# Side-chain swaps in a nanobody against peptide methionine sulfoxide reductase

The target was peptide methionine sulfoxide reductase from Alphaproteobacteria.

Target sequence, possibly a single domain: MSVKSPTAFEEALAQLNDGHQEGDFNGRRWGATVHRSKDGRRVWLLAEQLGGREIVSFNLYRTNDSGSVLMPCEMSSEKVVEFVLHFRPDA

Starting nanobody, numbered sequentially along the chain: QLQLVESGGGLVQAGGSLRLSCTASGSVDRSGWFRQGPGKEREFVAVIFNDDGATYYVDSVKGRFTISRDNAKNTLYLQMNSLKSEDTAVYYCAAERSPSSTSKQYWGKGTRVTVSS

Co-folded model of the target and the binder:
Amino acid sequence: MSVKSPTAFEEALAQLNDGHQEGDFNGRRWGATVHRSKDGRRVWLLAEQLGGREIVSFNLYRTNDSGSVLMPCEMSSEKVVEFVLHFRPDA
Amino acid sequence: QLQLVESGGGLVQAGGSLRLSCTASGSVDRSGWFRQGPGKEREFVAVIFNDDGATYYVDSVKGRFTISRDNAKNTLYLQMNSLKSEDTAVYYCAAERSPSSTSKQYWGKGTRVTVSS
């Protein structure tokens, strides 16, 4: 799924630190792990609903042409975008 | 399909150590451990990323647990030291296959760790 990332998505993703964080999404507790490659070309995210079975996962690959390729894992790109936009990590 | 088989669980006294293993049937992009204690929610424990070897841990295990990989054996390890009763849980291996056009999270069946006081 090759979708240009909207400015809001990129801004929200940039606010998520590498590592494991807990927080809230859609009224539920979630854990989220973010990792960025050292060359800046890849972003992994894996999130799981605590006490439930939902998972959000994706790989984001940055291209040489300043584009990005979002590759969701068994869910829609809409769900990935909604998670990144609205996940509120604990302080 | 990717198959993940955990081993190394058992009964150990508090303060003791165990080493968990997870053998994958193929290459993985990231792999890690989750655990579920009796009557508790499943929680993240640790993850390692295959691209650069970066590791991340839940705060409660930092300094006590070490995640590592042997890529030649497709095997993930969790060295657990200074074990506490709250570490009692079924430990699950989890991984994402790579490279893949169909990224998917896979889970093992779990291995039981019991820490007695």

All structures and outcomes here were computed, and none was confirmed by experiment.

## Step 1: D51M

The binder's D51, which hydrogen-bonded to target H35 and rested against target W44, became methionine. The prediction was that D51M left binding about unchanged, so the starting design remained the baseline.

M51 gave up the hydrogen bond but lay against target R42 and W44, while binder R30 gained a hydrogen bond to target S57. The gains probably offset the loss.

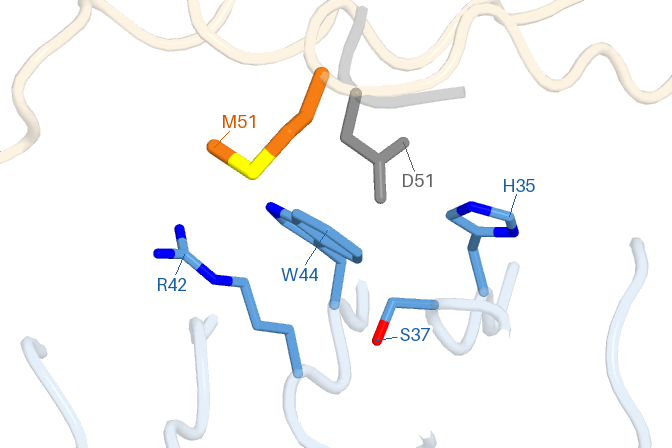
D51M near target H35, S37, R42 and W44, with the old side chain in gray, the new one in orange and target residues in blue. Each close-up shows one of several predicted models, with close polar atoms joined by dashes; the discussion ignores those that don't recur across predictions.

## Step 2: D52H

The binder's neighboring D52 also hydrogen-bonded to target H35. Here histidine was examined in its place, and predicted binding was diminished.

The complex could not be placed reliably, and D52 stayed. A small carboxylate may have suited the target histidine better than a second, bulkier imidazole.

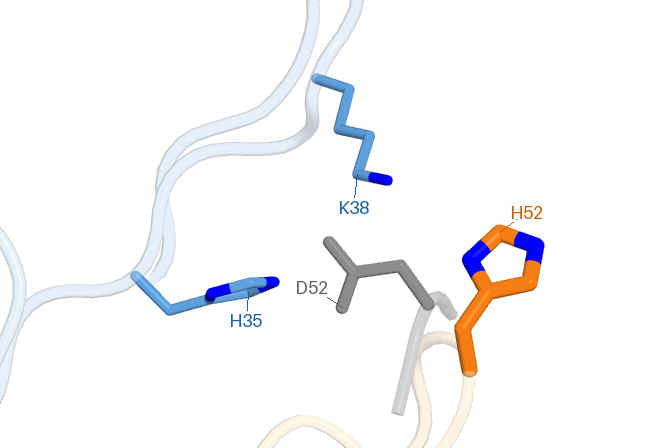
D52H beside target H35 and K38.

## Step 3: F49N

Asparagine replaced the binder's F49, whose ring lay across the target's strand residues T33, H35 and W44. The short version for F49N: much worse predicted binding.

No dependable arrangement emerged, and the swap was dropped. A short polar amide presumably could not cover the surface that the phenyl ring had shielded from water.

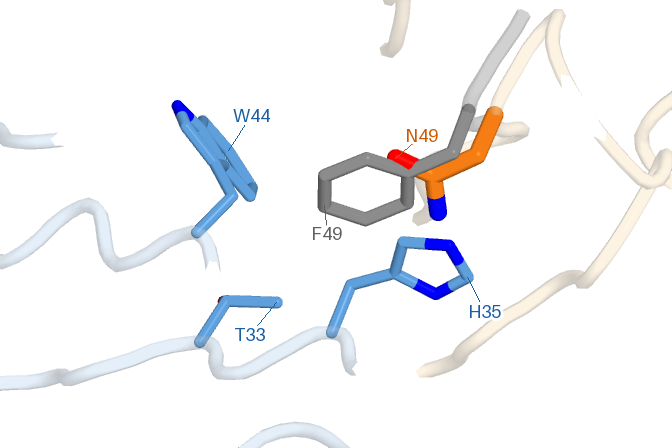
F49N with target T33, H35 and W44.

## Step 4: V47P

The binder's V47, which only grazed target T33, became proline. Checked in silico, V47P looked like a downgrade and was discarded.

The binding geometry was uncertain, and so slight a contact hardly explained the loss. Proline lacks a backbone NH and restricts the chain, so it may have distorted the binder strand leading to F49.

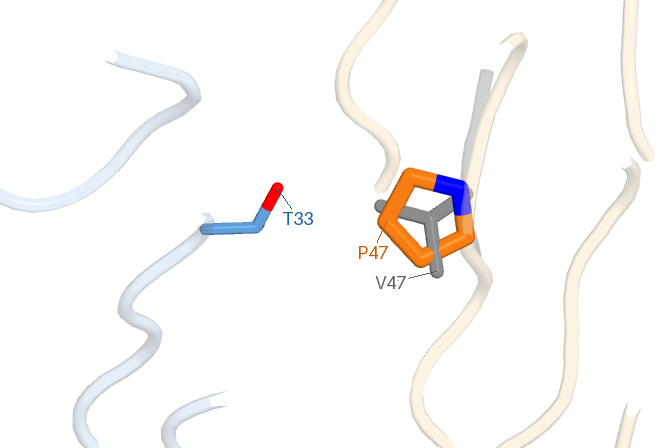
V47P next to target T33.

## Step 5: Y56I

The binder's Y56 touched target D18, G19, T33 and H35, and hydrogen-bonded to that histidine. Swapping it for isoleucine weakened predicted binding, so tyrosine was retained.

The new contacts could not be assigned with confidence. Isoleucine is hydrophobic but has neither a broad ring nor a hydroxyl, and it probably could not span the target's loop and strand as tyrosine had.

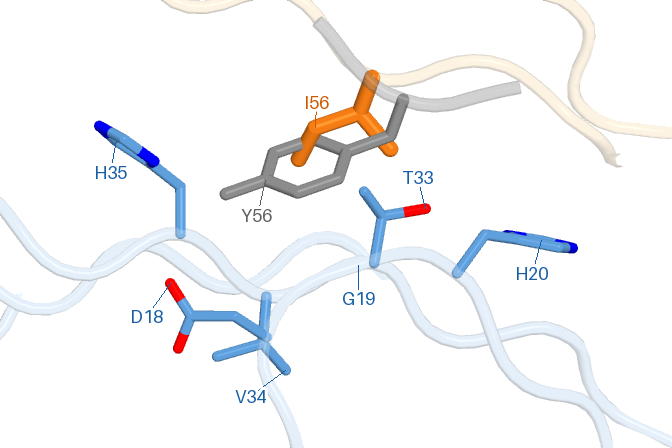
Y56I among target D18, G19, H20, T33, V34 and H35.

## Step 6: S103G

Glycine replaced the binder's S103, which sat against C73 in a target loop. The computed verdict on S103G was no appreciable effect, and the baseline stood.

G103 made only faint contact with target S57. The serine side chain apparently contributed little in this setting.

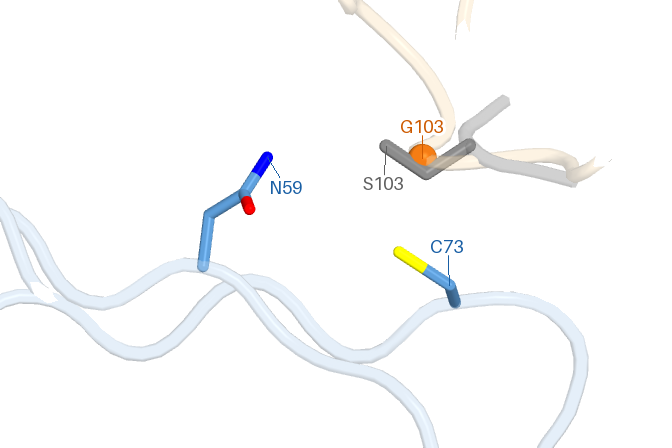
S103G near target N59 and C73.

## Step 7: F49L

The binder's F49, in contact with target T33, H35 and W44, was changed to leucine. The computed expectation was that F49L weakened binding, and it was set aside.

No trustworthy placement resulted. The loss was smaller than with asparagine, suggesting that hydrophobic bulk did part of the job, while a flat aromatic face better matched the target's histidine and tryptophan.

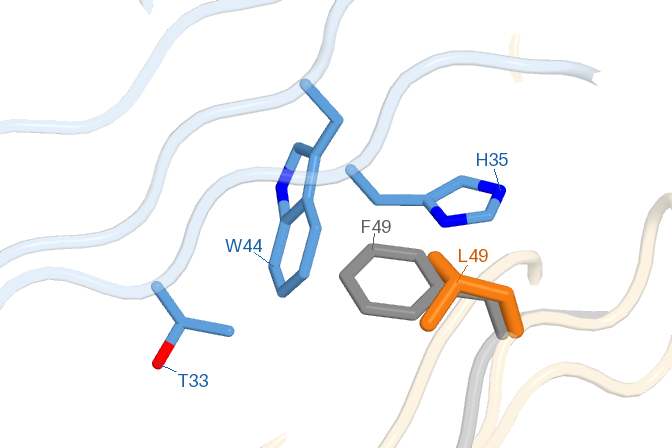
F49L with target T33, H35 and W44.

## Step 8: R30Y

The binder's R30 leaned on L46 in a target strand. Here tyrosine was examined at that position. Predicted binding was enhanced, and R30Y entered the baseline.

Y30 kept the contact with target L46 and added one with target W44. An aromatic ring likely suited this nonpolar patch better than a flexible, charged arginine.

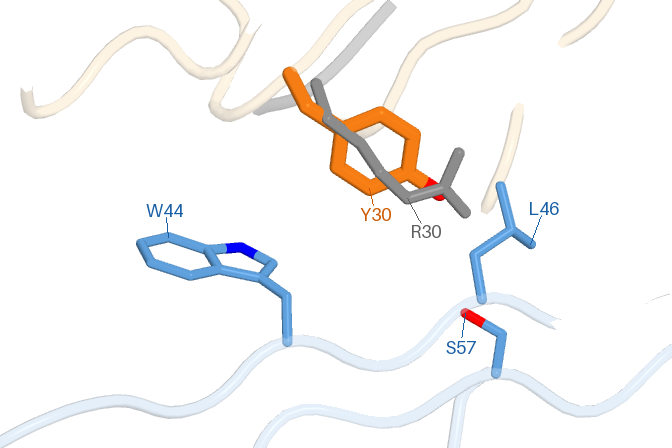
R30Y alongside target W44, L46 and S57.

## Step 9: D52P

Proline replaced the binder's D52, which in this baseline hydrogen-bonded to target H35 and also touched target K38. In short, D52P was predicted to bind worse, and it was not kept.

P52 merely brushed target K38. Binder F44 gained a backbone hydrogen bond with target E48, but binder D29 and D51 lost their packing against target W44, as did binder Y30 against target L46. Besides removing a hydrogen bond, proline may have reshaped the loop and shifted the binder.

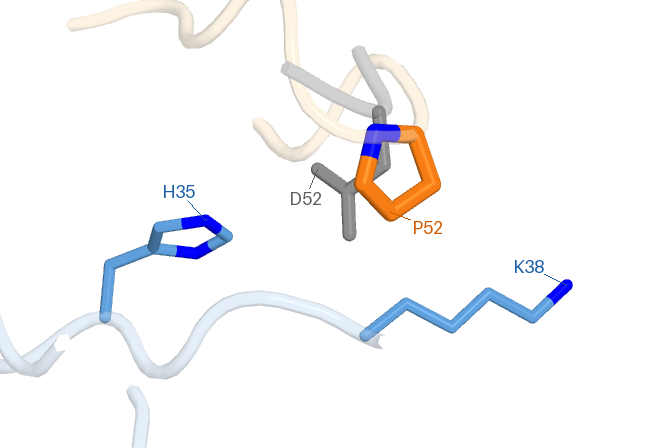
D52P beside target H35 and K38.

## Step 10: D52Y

The binder's D52, with its bond to target H35 and contact with target K38, was next swapped for tyrosine. In silico, D52Y looked like a step down, so aspartate remained.

Y52 lay against target H35, S37 and K38 without the hydrogen bond. Binder D51 picked up target S37, but both it and binder D29 lost their packing with target W44. The ring's added contact apparently did not repay what it displaced.

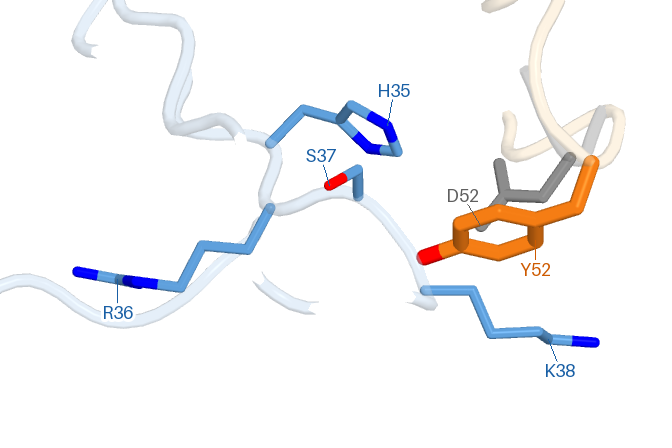
D52Y with target H35, R36, S37 and K38.

## Step 11: A54V

Valine replaced the binder's A54, which was just within reach of target H35. A54V greatly weakened modelled binding and was rejected.

With no reliable structure, the cause stayed uncertain. Binder F49, D51, D52 and Y56 all converged on the same histidine, so a branched side chain may have crowded that cluster or strained its loop. A light contact did not necessarily mean spare room.

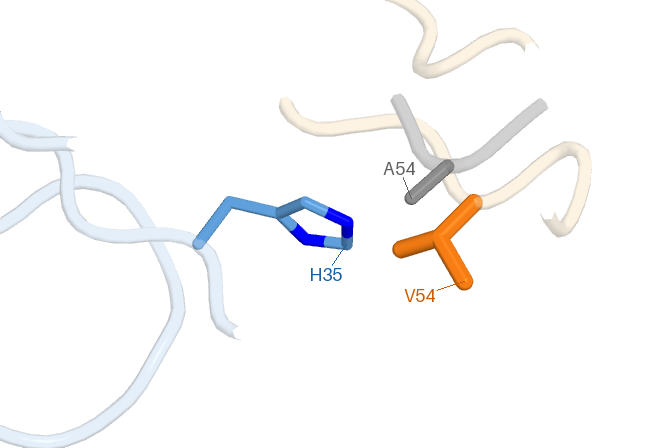
A54V next to target H35.

## Step 12: E96D

The binder's E96, hydrogen-bonded to N59 in a target strand, was shortened to aspartate. For binding to the target, E96D was computed to be strongly unfavorable, and the baseline was unchanged.

The binder's position was left unresolved. Since the charge was conserved, reach was the likely issue: the shorter side chain may have stranded its carboxylate in the interface without a partner.

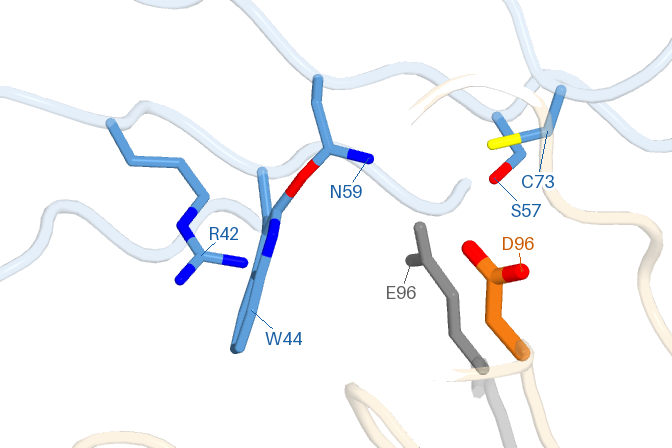
E96D among target R42, W44, S57, N59 and C73.

## Step 13: D52W

Tryptophan replaced the binder's D52, the partner of target H35 and K38. The forecast was that D52W weakened binding, so it went no further.

The model settled on no convincing arrangement. Histidine, proline, tyrosine and tryptophan had all fallen short here, which suggested a need for aspartate's compact shape and hydrogen bonding, although these swaps did not separate size from charge.

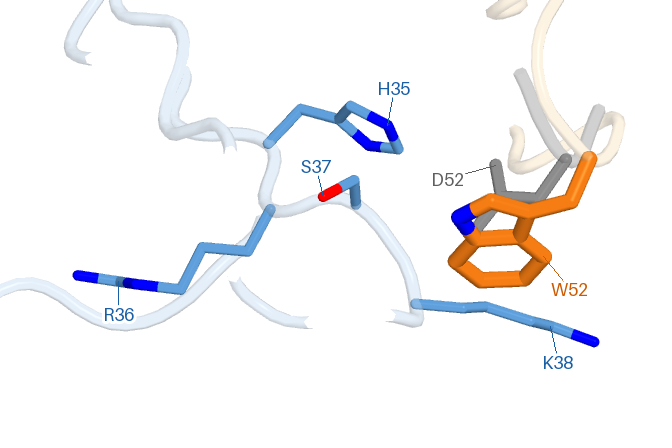
D52W with target H35, R36, S37 and K38.

## Step 14: Q105M

The binder's Q105 made only glancing contact with target L46, I55 and C73. Here methionine was examined, and it enhanced predicted binding. Q105M joined R30Y in the baseline.

M105 settled against target L46 and C73. Methionine is about as long as glutamine but has no polar amide, so it probably fitted these nonpolar neighbors at a lower cost in shedding water.

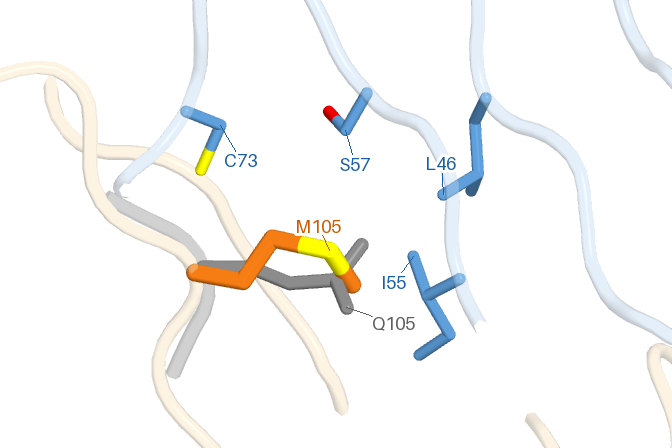
Q105M near target L46, I55, S57 and C73.

## Step 15: E96M

The binder's E96, still hydrogen-bonded to target N59, became methionine. The short version for E96M: better predicted binding, and the swap was carried forward.

M96 traded that bond for packing against target W44 and C73. Elsewhere, binder D29 and Y30 gained hydrogen bonds to target W44 and S57, respectively, and binder F34 reached target I55. Binder S103 lost a hydrogen bond to target N59.

Read alongside E96D, this suggested that the charge was dispensable while reach mattered. A long nonpolar chain could apparently use a surface that a short acid could not.

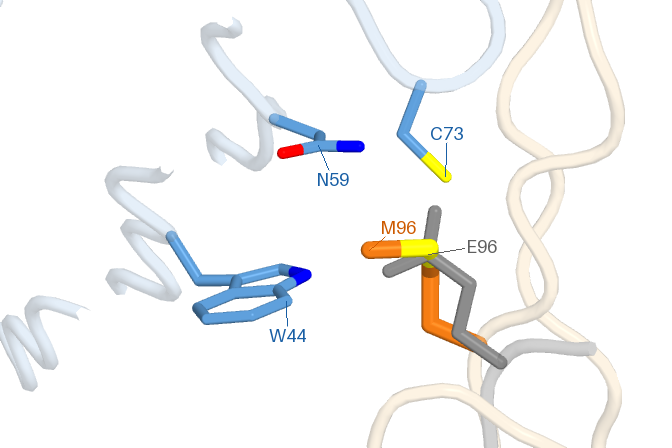
E96M with target W44, N59 and C73.

## Step 16: K104S

Serine replaced the binder's K104, which lay along E74 in a target loop and formed a salt bridge with it. Checked computationally, K104S looked like a downgrade, and lysine stayed.

S104 still hydrogen-bonded to target E74. A short neutral hydroxyl probably could not replace both the charge pairing and the packing of lysine.

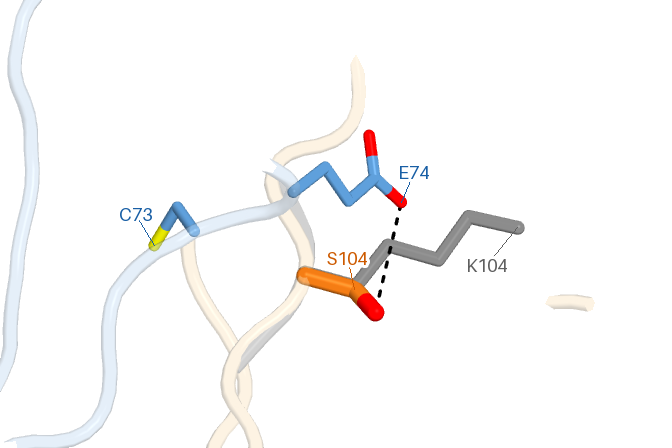
K104S beside target C73 and E74.

## Step 17: F49T

The binder's F49, now resting on target H35 and W44, became threonine. F49T sharply weakened predicted binding and was not adopted.

T49 touched only target H35. Binder D51 gained a salt bridge with target R42, but binder D29 lost its hydrogen bond and packing with target W44, and binder Y30 lost its bond to target S57. Together with the asparagine and leucine results, this suggested that the phenyl ring covered the tryptophan and helped position nearby contacts.

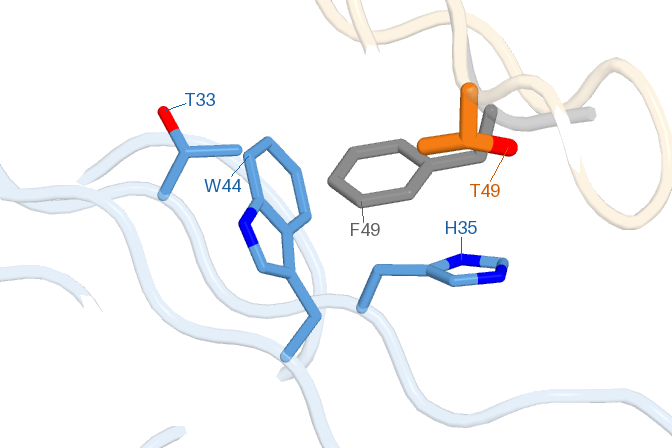
F49T with target T33, H35 and W44.

## The design with R30Y, E96M and Q105M

The best design overall carried R30Y, E96M and Q105M. It was predicted to bind far better than the starting nanobody, and its interface was modelled with confidence.

Final sequence: QLQLVESGGGLVQAGGSLRLSCTASGSVDYSGWFRQGPGKEREFVAVIFNDDGATYYVDSVKGRFTISRDNAKNTLYLQMNSLKSEDTAVYYCAAMRSPSSTSKMYWGKGTRVTVSS

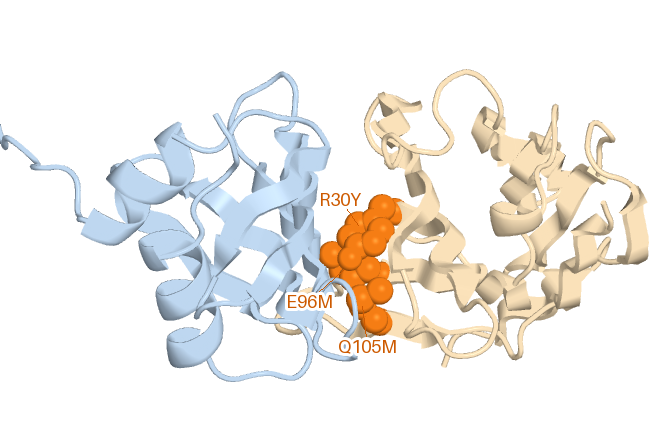
The whole final complex, with the target in pale blue, the binder in pale orange and the side chains changed by R30Y, E96M and Q105M as orange spheres.

## What this target wanted from a binder

The predictions favored nonpolar coverage of target W44, L46 and C73, supplied by an aromatic ring at binder position 30 and long, flexible methionines at 96 and 105. Around target H35, they favored keeping the binder's aromatic F49 and Y56, its compact, hydrogen-bonding D52 and its small A54. Opposite target E74, they preferred the positive charge and reach of binder K104.

In the final model, binder D29 also formed a salt bridge with target R42 and a hydrogen bond with target W44, while binder F34, E41 and F44 added packing, though none of these was varied. Binder positions 51 and 103 each tolerated the one swap tried.

The predictions argued most strongly against small polar residues at binder position 49, valine at 54 and a shortened acid at 96. They also disfavored aliphatic substitutes for the rings at 49 and 56, proline at 47 or 52, aromatic rings at 52, and giving up the salt bridge at 104.